Interviewer: What surface does this binder cover?

Designer: A mostly helical patch on the retrovirus-related Pol polyprotein from transposon TNT 1-94, from Pentapetalae, of which our sequence may be one domain. The patch is largely hydrophobic, with a few charged side chains. The structures and binding effects we discuss are all computed predictions, not experimental findings.

Interviewer: The target reads: MAEENKFLHTPVPKFDGYYEHWAMLMENLIRSKELWQLIEQGVTVAPPNATAEQQQAAEASKLKDLKVKNYIFQSIERSILETILVRDTSKDIWDAMRRKYQGSTKVKRAHLQALKREFEVLAMKESEYVDEYFARTLAIANRMSAQGERLQEVAVVEKILRVV

The starting design, an 89-residue minibinder, reads: MSSEEKQELIELFKNPVRRIKRGFIKYIREGEITESFVEAALKRIRRKVRRAIRKLGLEGEQREELKRFYREIADELREVVREYKAANS

The predicted pose of the binder on its target:
């Protein structure tokens, strides 16, 4: 059992700004561990005057929740995690991610794709001086960076030097 | 290809590089591009110089002219980077 899984390990998905895809992959992961109820229903809380069985169930629920929190922590960057003020449970973190990012992915993705197309077709115009072309190229690269897309410096340099 | 034709192509190569150099100087002084960006650009310019020498079959003085041109570009851009870093340390 453990030997079989070392070659088929499911990596933790990474949040790249596309909430719906990330949420789908994370749900599949958490369901595969039989832990999704912690996202849906939250941790089990022992009532006042809990029986020993109720106390044990609550403690087991808390331990399982730590596992789910760790999956979520691994899936998002620290800078995003620091923006989440209430993060006591995995459900708290999940609901914060949903509130912040649900619905924004399609608009952001469309904007980044438009910028990527603009960069790909970027070429010096016949009436344009090289200095103007350089400035336009840097402006597009900066706009992409502001939207969370990091071009490698080499790619920007190669675009600029294509005129040579 | 005649030596005169090769010389015309050398100037056609140099002119865009000179204009790009002026753009680099401006953006270095404004803090808009990094030293690593400048070094990546110099590496690419060096490769284009080597390719031009090979492609045009440049020998003797014309080969040395392009090598000197590269060195002058690199020295100037690195000096501007050094001046920016000193002023903003």
């Amino acid at each position: 059992m453990a030997e079989e899984n070392k070659f088929l390990h499911t990596p933790v998905p990474k949040f790249d700004g596309y909430y719906e895809h990330w949420a789908m992959l994370m749900e599949n992961l958490i369901r595969s561990k039989e832990l999704w109820q912690l996202i849906e229903q939250g941790v089990t809380v022992a009532p006042p005057n809990a029986t020993a069985e109720q106390q044990q169930a609550a403690e087991a629920s808390k331990l399982k929740d730590l596992k789910v929190k760790n999956y979520i922590f691994q899936s998002i960057e620290r800078s995003i995690l620091e923006t989440i003020l209430v993060r006591d449970t995995s459900k708290d973190i999940w609901d914060a991610m949903r509130r912040k990012y649900q619905g924004s992915t399609k608009v952001k993705r469309a904007h980044l794709q438009a910028l990527k197309r603009e960069f790909e077709v970027l070429a010096m115009k016949e009436s344009e001086y090289v200095d103007e072309y350089f400035a336009r190229t840097l402006a597009i690269a900066n706009r992409m960076s502001a939207q969370g897309e990091r071009l490698q410096e080499v790619a920007v340099v190669e675009k600029i030097l294509r005129v040579v | 290809m005649s030596s005169e034709e090769k010389q015309e192509l050398i100037e056609l190569f140099k002119n865009p590089v000179r204009r790009i150099k002026r753009g680099f100087i401006k953006y270095i002084r404004e803090g808009e591009i990094t030293e690593s960006f400048v070094e990546a650009a110099l590496k690419r310019i060096r490769r284009k110089v080597r390719r031009a020498i090979r492609k045009l079959g440049l020998e003797g003085e014309q080969r040395e002219e392009l090598k000197r041109f590269y060195r002058e570009i690199a020295d100037e851009l690195r000096e501007v980077v050094r001046e920016y870093k000193a002023a903003n340390s």

How do they meet?

Designer: The binder's first helix lies against target V130, F134, L138 and V164. Its second covers a stretch from target E153 to V164, and the connecting loop also reaches E153. Each round makes changes to the running best.

Interviewer: What's the verdict on R19L/F37S?

Designer: Detrimental, by prediction. Binder R19, in the first helix, rests on target V130, while F37, in the second, spans target E153, V156, V157 and I160. The variant has no reliable bound arrangement. A small polar serine probably leaves that patch uncovered, though the two changes can't be separated.

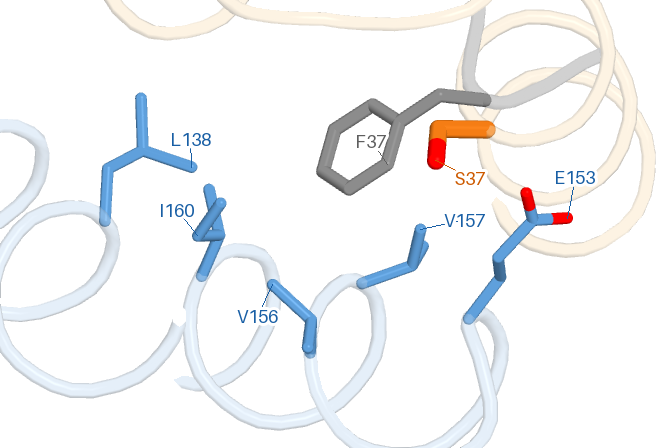
F37S beside target L138, E153, V156, V157 and I160, with the old side chain gray, the new one orange and target residues blue. Only one of the repeated predictions is pictured each time, with dashes for its possible hydrogen bonds; the text follows the consensus of the predictions, so the two can differ.

Interviewer: Can you tell me whether F37I/R44P improves affinity?

Designer: No, predicted affinity drops. Besides the F37 ring, this removes an arginine lying along target V157, E158 and L161, and proline may disrupt the second helix. The binder can't be placed with confidence, so its new contacts are unknown.

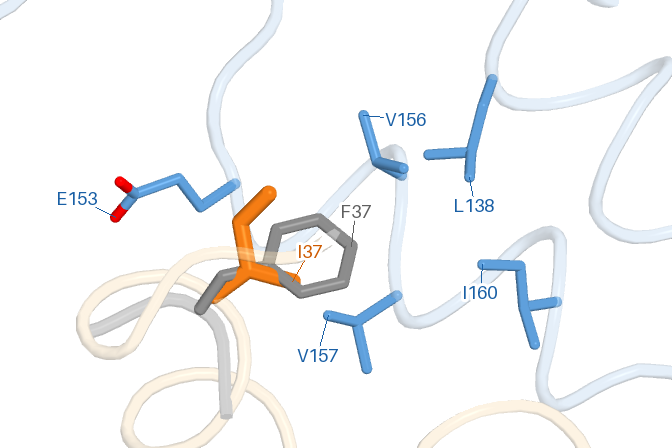
F37I near target E153, V156, V157 and I160.

Interviewer: How would binding shift with F24Y/F37A?

Designer: It is expected to weaken. Binder F24, in the first helix, meets target F134. Tyrosine adds a hydroxyl to that nonpolar contact, while alanine cuts position 37 down to a methyl group. Either could explain why no convincing complex emerges.

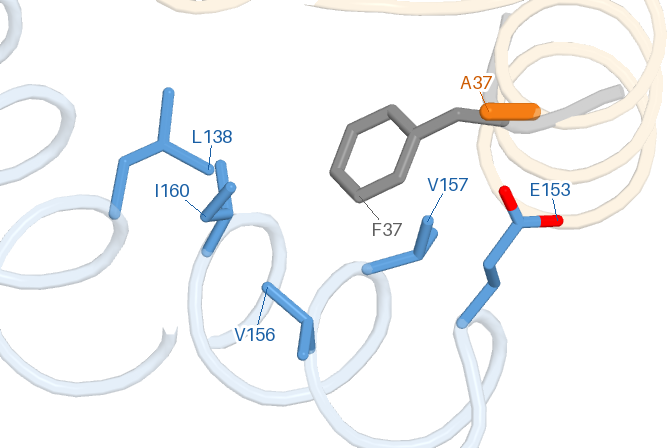
F37A overlaid on the earlier pose, near target E153, V156, V157 and I160.

Interviewer: Your verdict on F24M/F37Q?

Designer: Detrimental in the model. Both rings give way to flexible chains, and glutamine brings a polar amide to where the target offers valines and isoleucine. That looks like a mismatch, but the placement is too uncertain to confirm it.

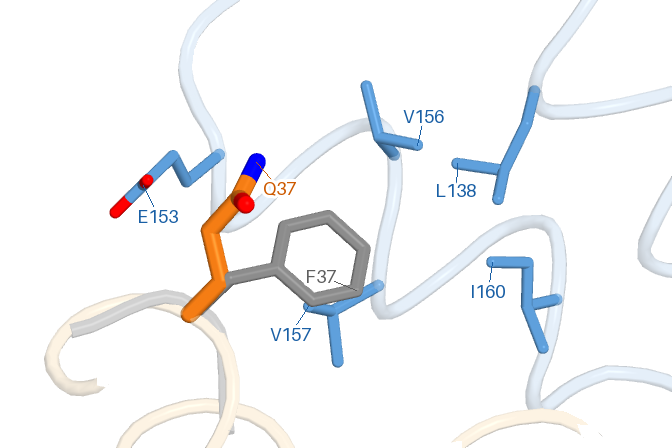
F37Q overlaid on the earlier pose, beside target E153, V156, V157 and I160.

Interviewer: Does I33M/A40K improve affinity?

Designer: No, computed affinity is about steady. Loop residue 33 goes from grazing target L138 to resting on F134. In the second helix, A40 hardly reaches target V157, whereas lysine meets V154 and forms a salt bridge with E153. The added contacts bring no clear gain, so neither change is kept.

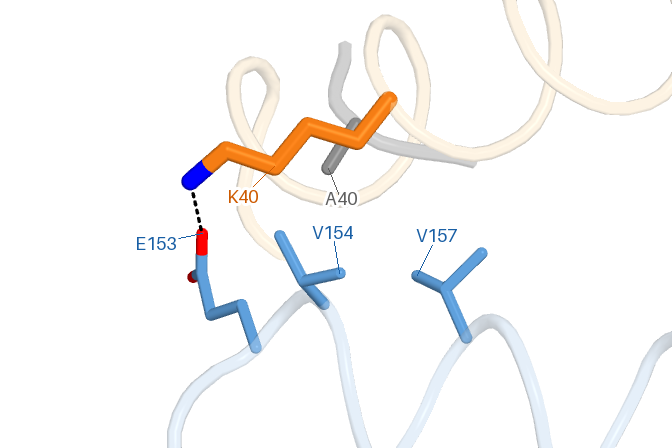
A40K with target E153, V154 and V157.

Interviewer: What would F24L/F37M do to binding?

Designer: The model expects it to weaken. Both replacements are hydrophobic, yet no dependable pose results. Giving up the rings against target F134 and around V157 together may cost more than this design can absorb.

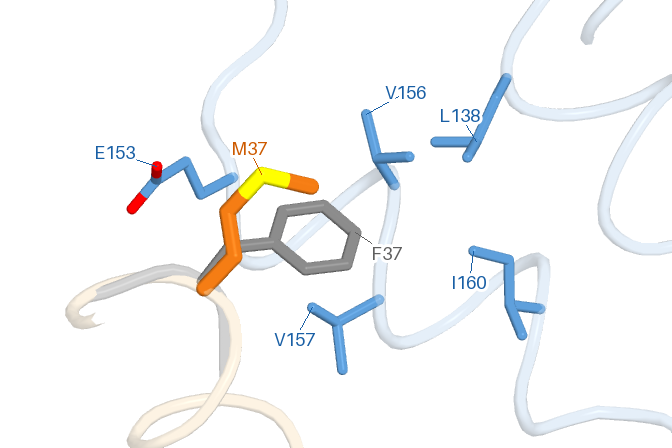
F37M overlaid on the earlier pose, near target E153, V156, V157 and I160.

Interviewer: And the verdict on A41W/K48I?

Designer: Predicted to be detrimental. In the second helix, A41 sits against target V157, where tryptophan may not fit. Binder K48 hydrogen-bonds to the backbone of target L161 and V164, which an isoleucine side chain cannot do. How the variant would sit is unresolved.

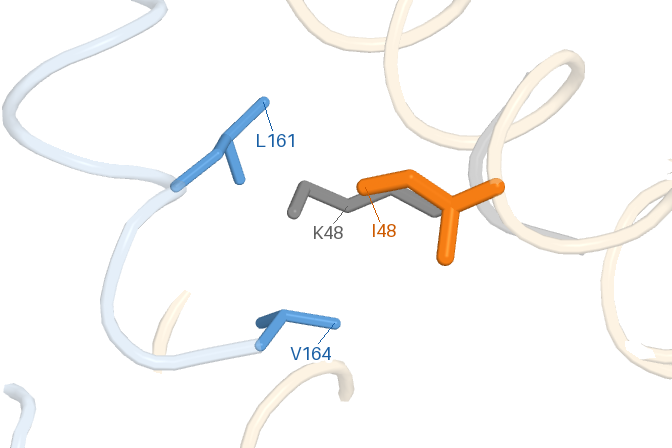
K48I overlaid on the earlier pose, with target L161 and V164.

Interviewer: Is affinity any higher with R19V/F24I?

Designer: No, it's predicted to hold about level, so the starting design stays. Valine still meets target V130, and isoleucine still meets F134. Binder F37 loses target I160 but gains a backbone hydrogen bond to E153. Apparently position 24 can manage without a ring here.

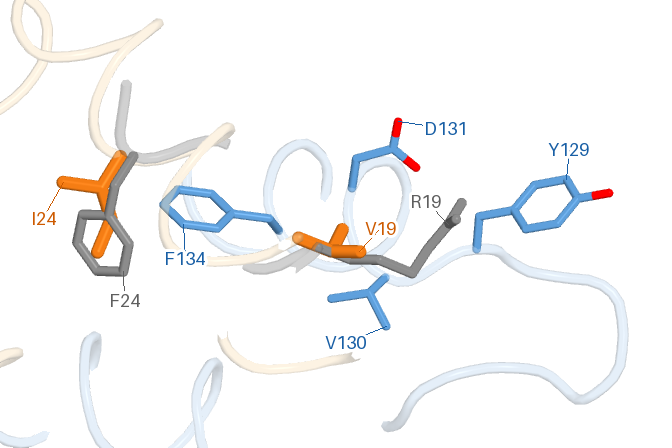
R19V/F24I with target Y129, V130, D131 and F134.

Interviewer: How would binding respond to A40I?

Designer: It's predicted to strengthen greatly, and this becomes the running best. Where alanine only brushes target V157, isoleucine lies against E153, V154 and V157. Binder I20 also picks up target F134. Since the earlier lysine variant brings no gain, branched hydrophobic bulk seems to suit these valines better than reach alone.

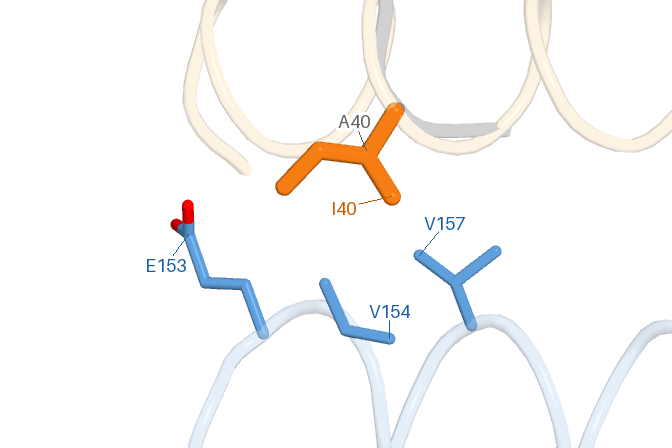
A40I with target E153, V154 and V157.

Interviewer: With I40 in place, what's the verdict on P16L/F37I?

Designer: Strongly detrimental, as modelled. First-helix position 16 only skims the target either way. Isoleucine at 37 keeps target E153 but loses V156, V157 and I160, and binder T34 loses its hydrogen bond to E153. Those losses probably outweigh a new contact between binder I20 and target I160.

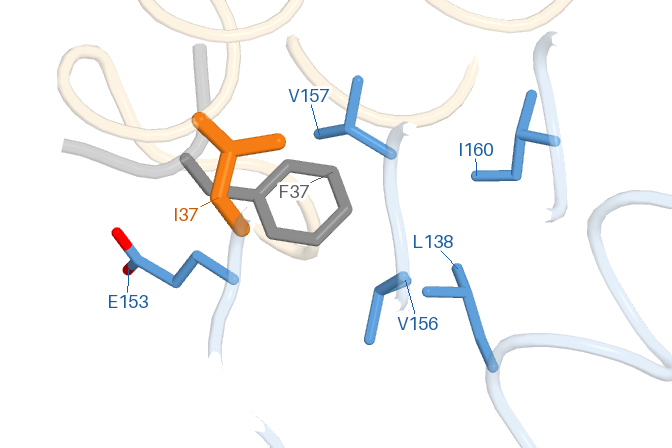
F37I beside target E153, V156, V157 and I160.

Interviewer: Does R19V/A41K raise affinity?

Designer: No, predicted affinity drops sharply, with no trustworthy pose. Valine at 19 is tolerated alongside F24I, so suspicion falls on lysine. Like tryptophan, it may be too large for the space alanine occupies against target V157, and it adds a charge there.

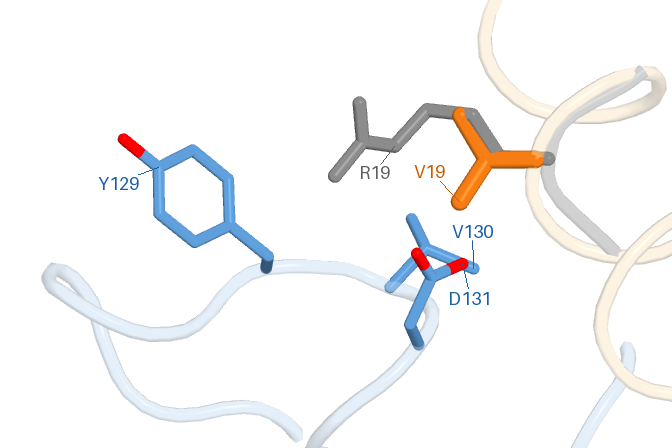
R19V overlaid on the earlier pose, with target Y129, V130 and D131.

Interviewer: How would binding move with R19V/R44Y?

Designer: It is expected to weaken. Valine touches target V130 and D131, and tyrosine spreads over V154, V157, E158 and L161. But the running best's salt bridge from R44 to target E158 disappears, and binder I20 leaves target F134. Broader packing may not make up for the charge pair.

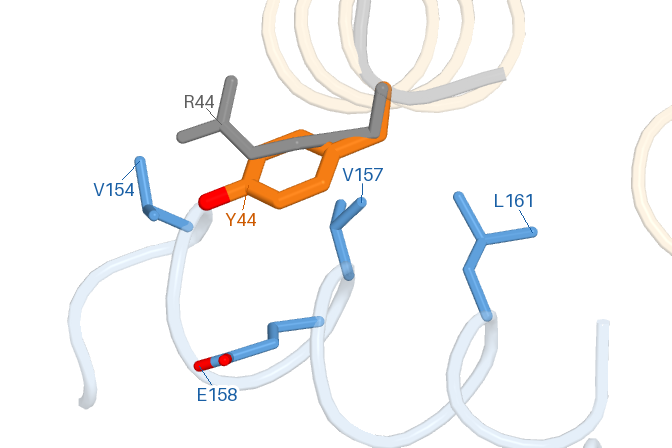
R44Y with target V154, V157, E158 and L161.

Interviewer: Verdict on R19E/F37M?

Designer: Neutral by prediction, so it isn't kept. Glutamate still rests on target V130 despite the reversed charge. Methionine holds target E153, V156 and V157, though not I160, while nearby contacts rearrange. With F24 and I40 present, a long hydrophobic chain seems able to stand in for the ring.

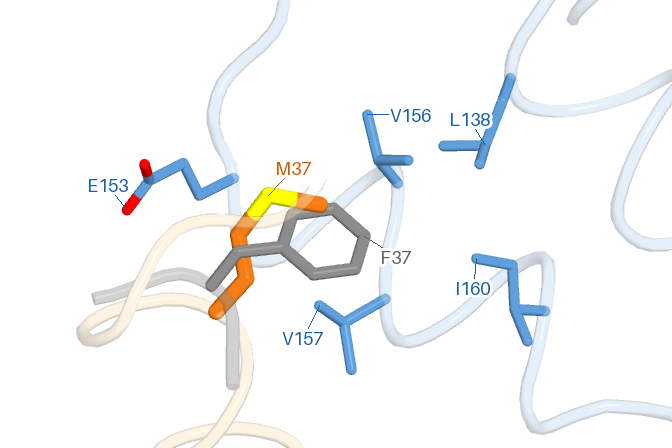
F37M with target E153, V156, V157 and I160.

Interviewer: Does F24S alone improve affinity?

Designer: No, computed affinity falls. Serine scarcely reaches target F134, and binder I20 loses it too. Binder F37 gains F134 while giving up E153 and I160. Hydrophobic bulk at 24 appears to cover the target's ring and keep its neighbours in position.

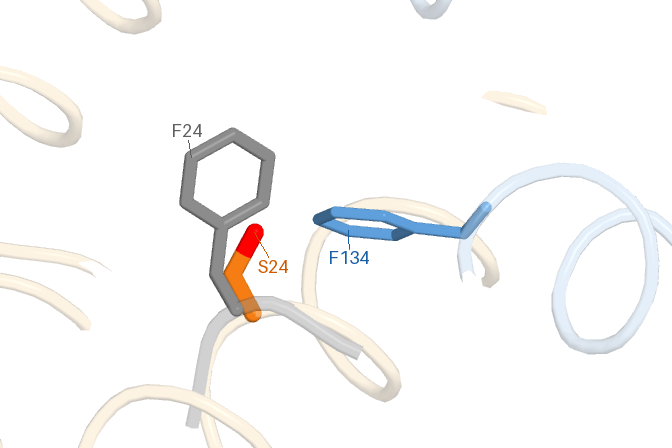
F24S with target F134.

Interviewer: How would F13N/R19M shift binding?

Designer: Hardly at all, the model suggests, so the running best stands. Position 13, in the first helix, lets go of target V164, but binder P16 takes up that contact, perhaps compensating. Methionine keeps target V130, and binder K48 loses its hydrogen bond to L161 without evident cost.

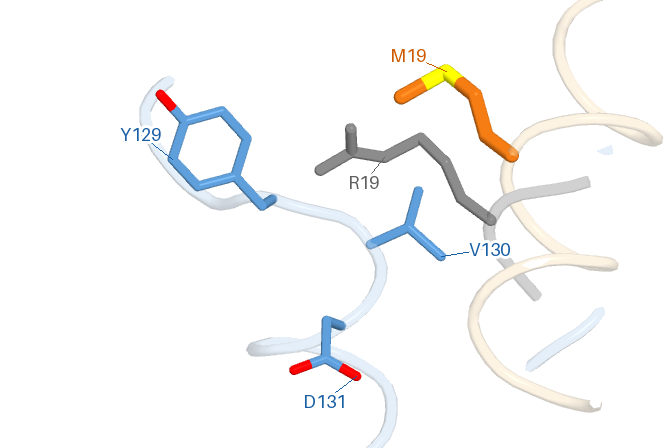
R19M with target Y129, V130 and D131.

Interviewer: What's the verdict on I20L/G23S?

Designer: Beneficial in the prediction, and both are carried forward. In the first helix, leucine keeps target V130 and F134 and trades L161 for V163. Serine settles against F134, which glycine only approaches. Binder F37 loses target I160 and K48 its bond to L161, so a snugger first helix may outweigh both losses. Neither change can be credited alone.

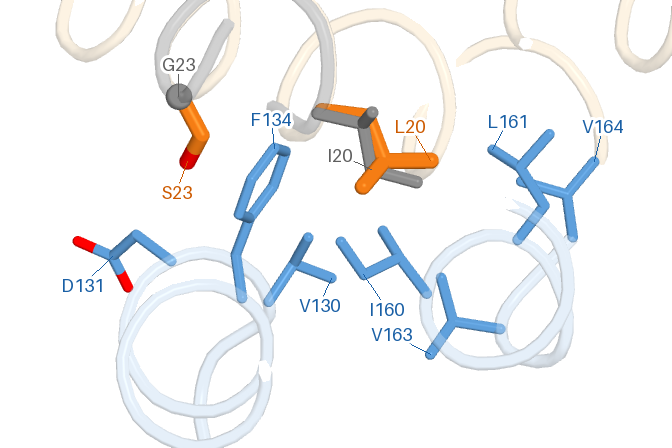
I20L/G23S with target V130, F134, L161 and V163.

Interviewer: From there, does L20Y/S23N improve affinity?

Designer: No, modelled affinity drops steeply. Tyrosine leaves target V163 but adds I160, L161 and V164, hydrogen-bonding to the backbone of I160, and asparagine bonds to target D131. Meanwhile binder V17, Y27 and I45 lose target V164, A135 and L161, respectively. The larger side chains may unseat their neighbours, though the contacts don't explain so large a fall.

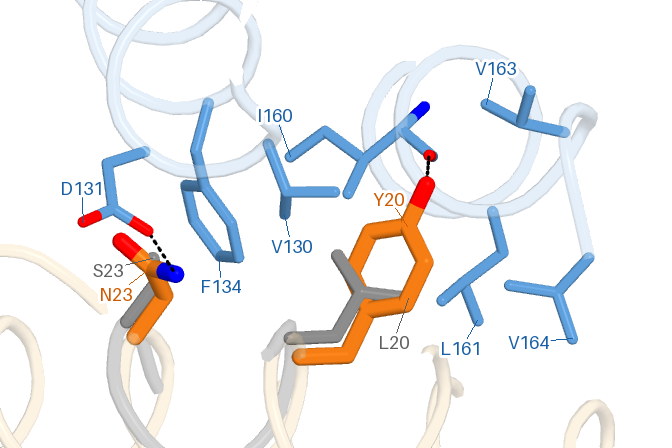
L20Y/S23N with target V130, D131, F134, I160, L161 and V164.

Interviewer: How would binding shift if the binder took on P16T/I45M?

Designer: It's predicted to strengthen, and both are kept. Threonine rests on target V163, which proline only skims. Methionine, in the second helix, eases away from target L161, while binder R44 moves from L161 to V157 and K48 regains its hydrogen bond to L161. Removing proline may also relax the first helix, but each change's share is unknown.

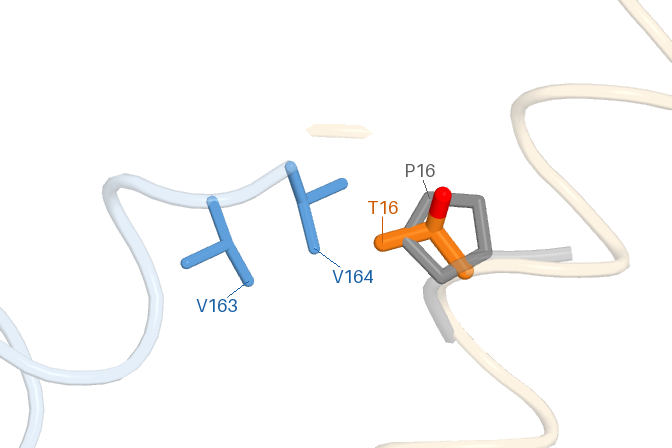
P16T with target V163 and V164.

Interviewer: Which design comes out best overall?

Designer: The one carrying P16T/I20L/G23S/A40I/I45M. It is predicted to bind far better than the start, with a confidently modelled interface. Its sequence is: MSSEEKQELIELFKNTVRRLKRSFIKYIREGEITESFVEIALKRMRRKVRRAIRKLGLEGEQREELKRFYREIADELREVVREYKAANS

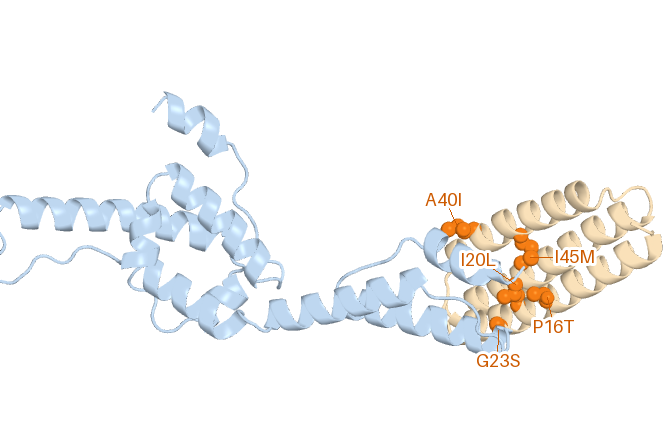
The whole final complex, with the target pale blue, the binder pale orange and side chains that differ from the start as orange spheres.

Interviewer: So what does this target want from a binder?

Designer: The predictions favor well-fitted hydrophobic cover over two areas. Around target V154, V156 and V157, that means isoleucine at binder position 40, the clearest single gain, phenylalanine or in some settings methionine at 37, and a small residue at 41. Around target F134, it means hydrophobic bulk at binder position 24, supported by Y27 and the modestly sized pair L20 and S23.

The favored design also keeps polar anchors: binder T34 and S36 to target E153, R44 to target E158, and K48 to the backbone of target L161 and V164. Binder T16 and M45 help as a pair, while positions 13 and 19 look permissive.

The predictions argue against serine at 24 and, on the evidence of paired changes, against small, polar or beta-branched residues at 37, bulk at 41, replacing R44, and enlarging 20 and 23 together. Extra contacts alone are no promise of better predicted binding.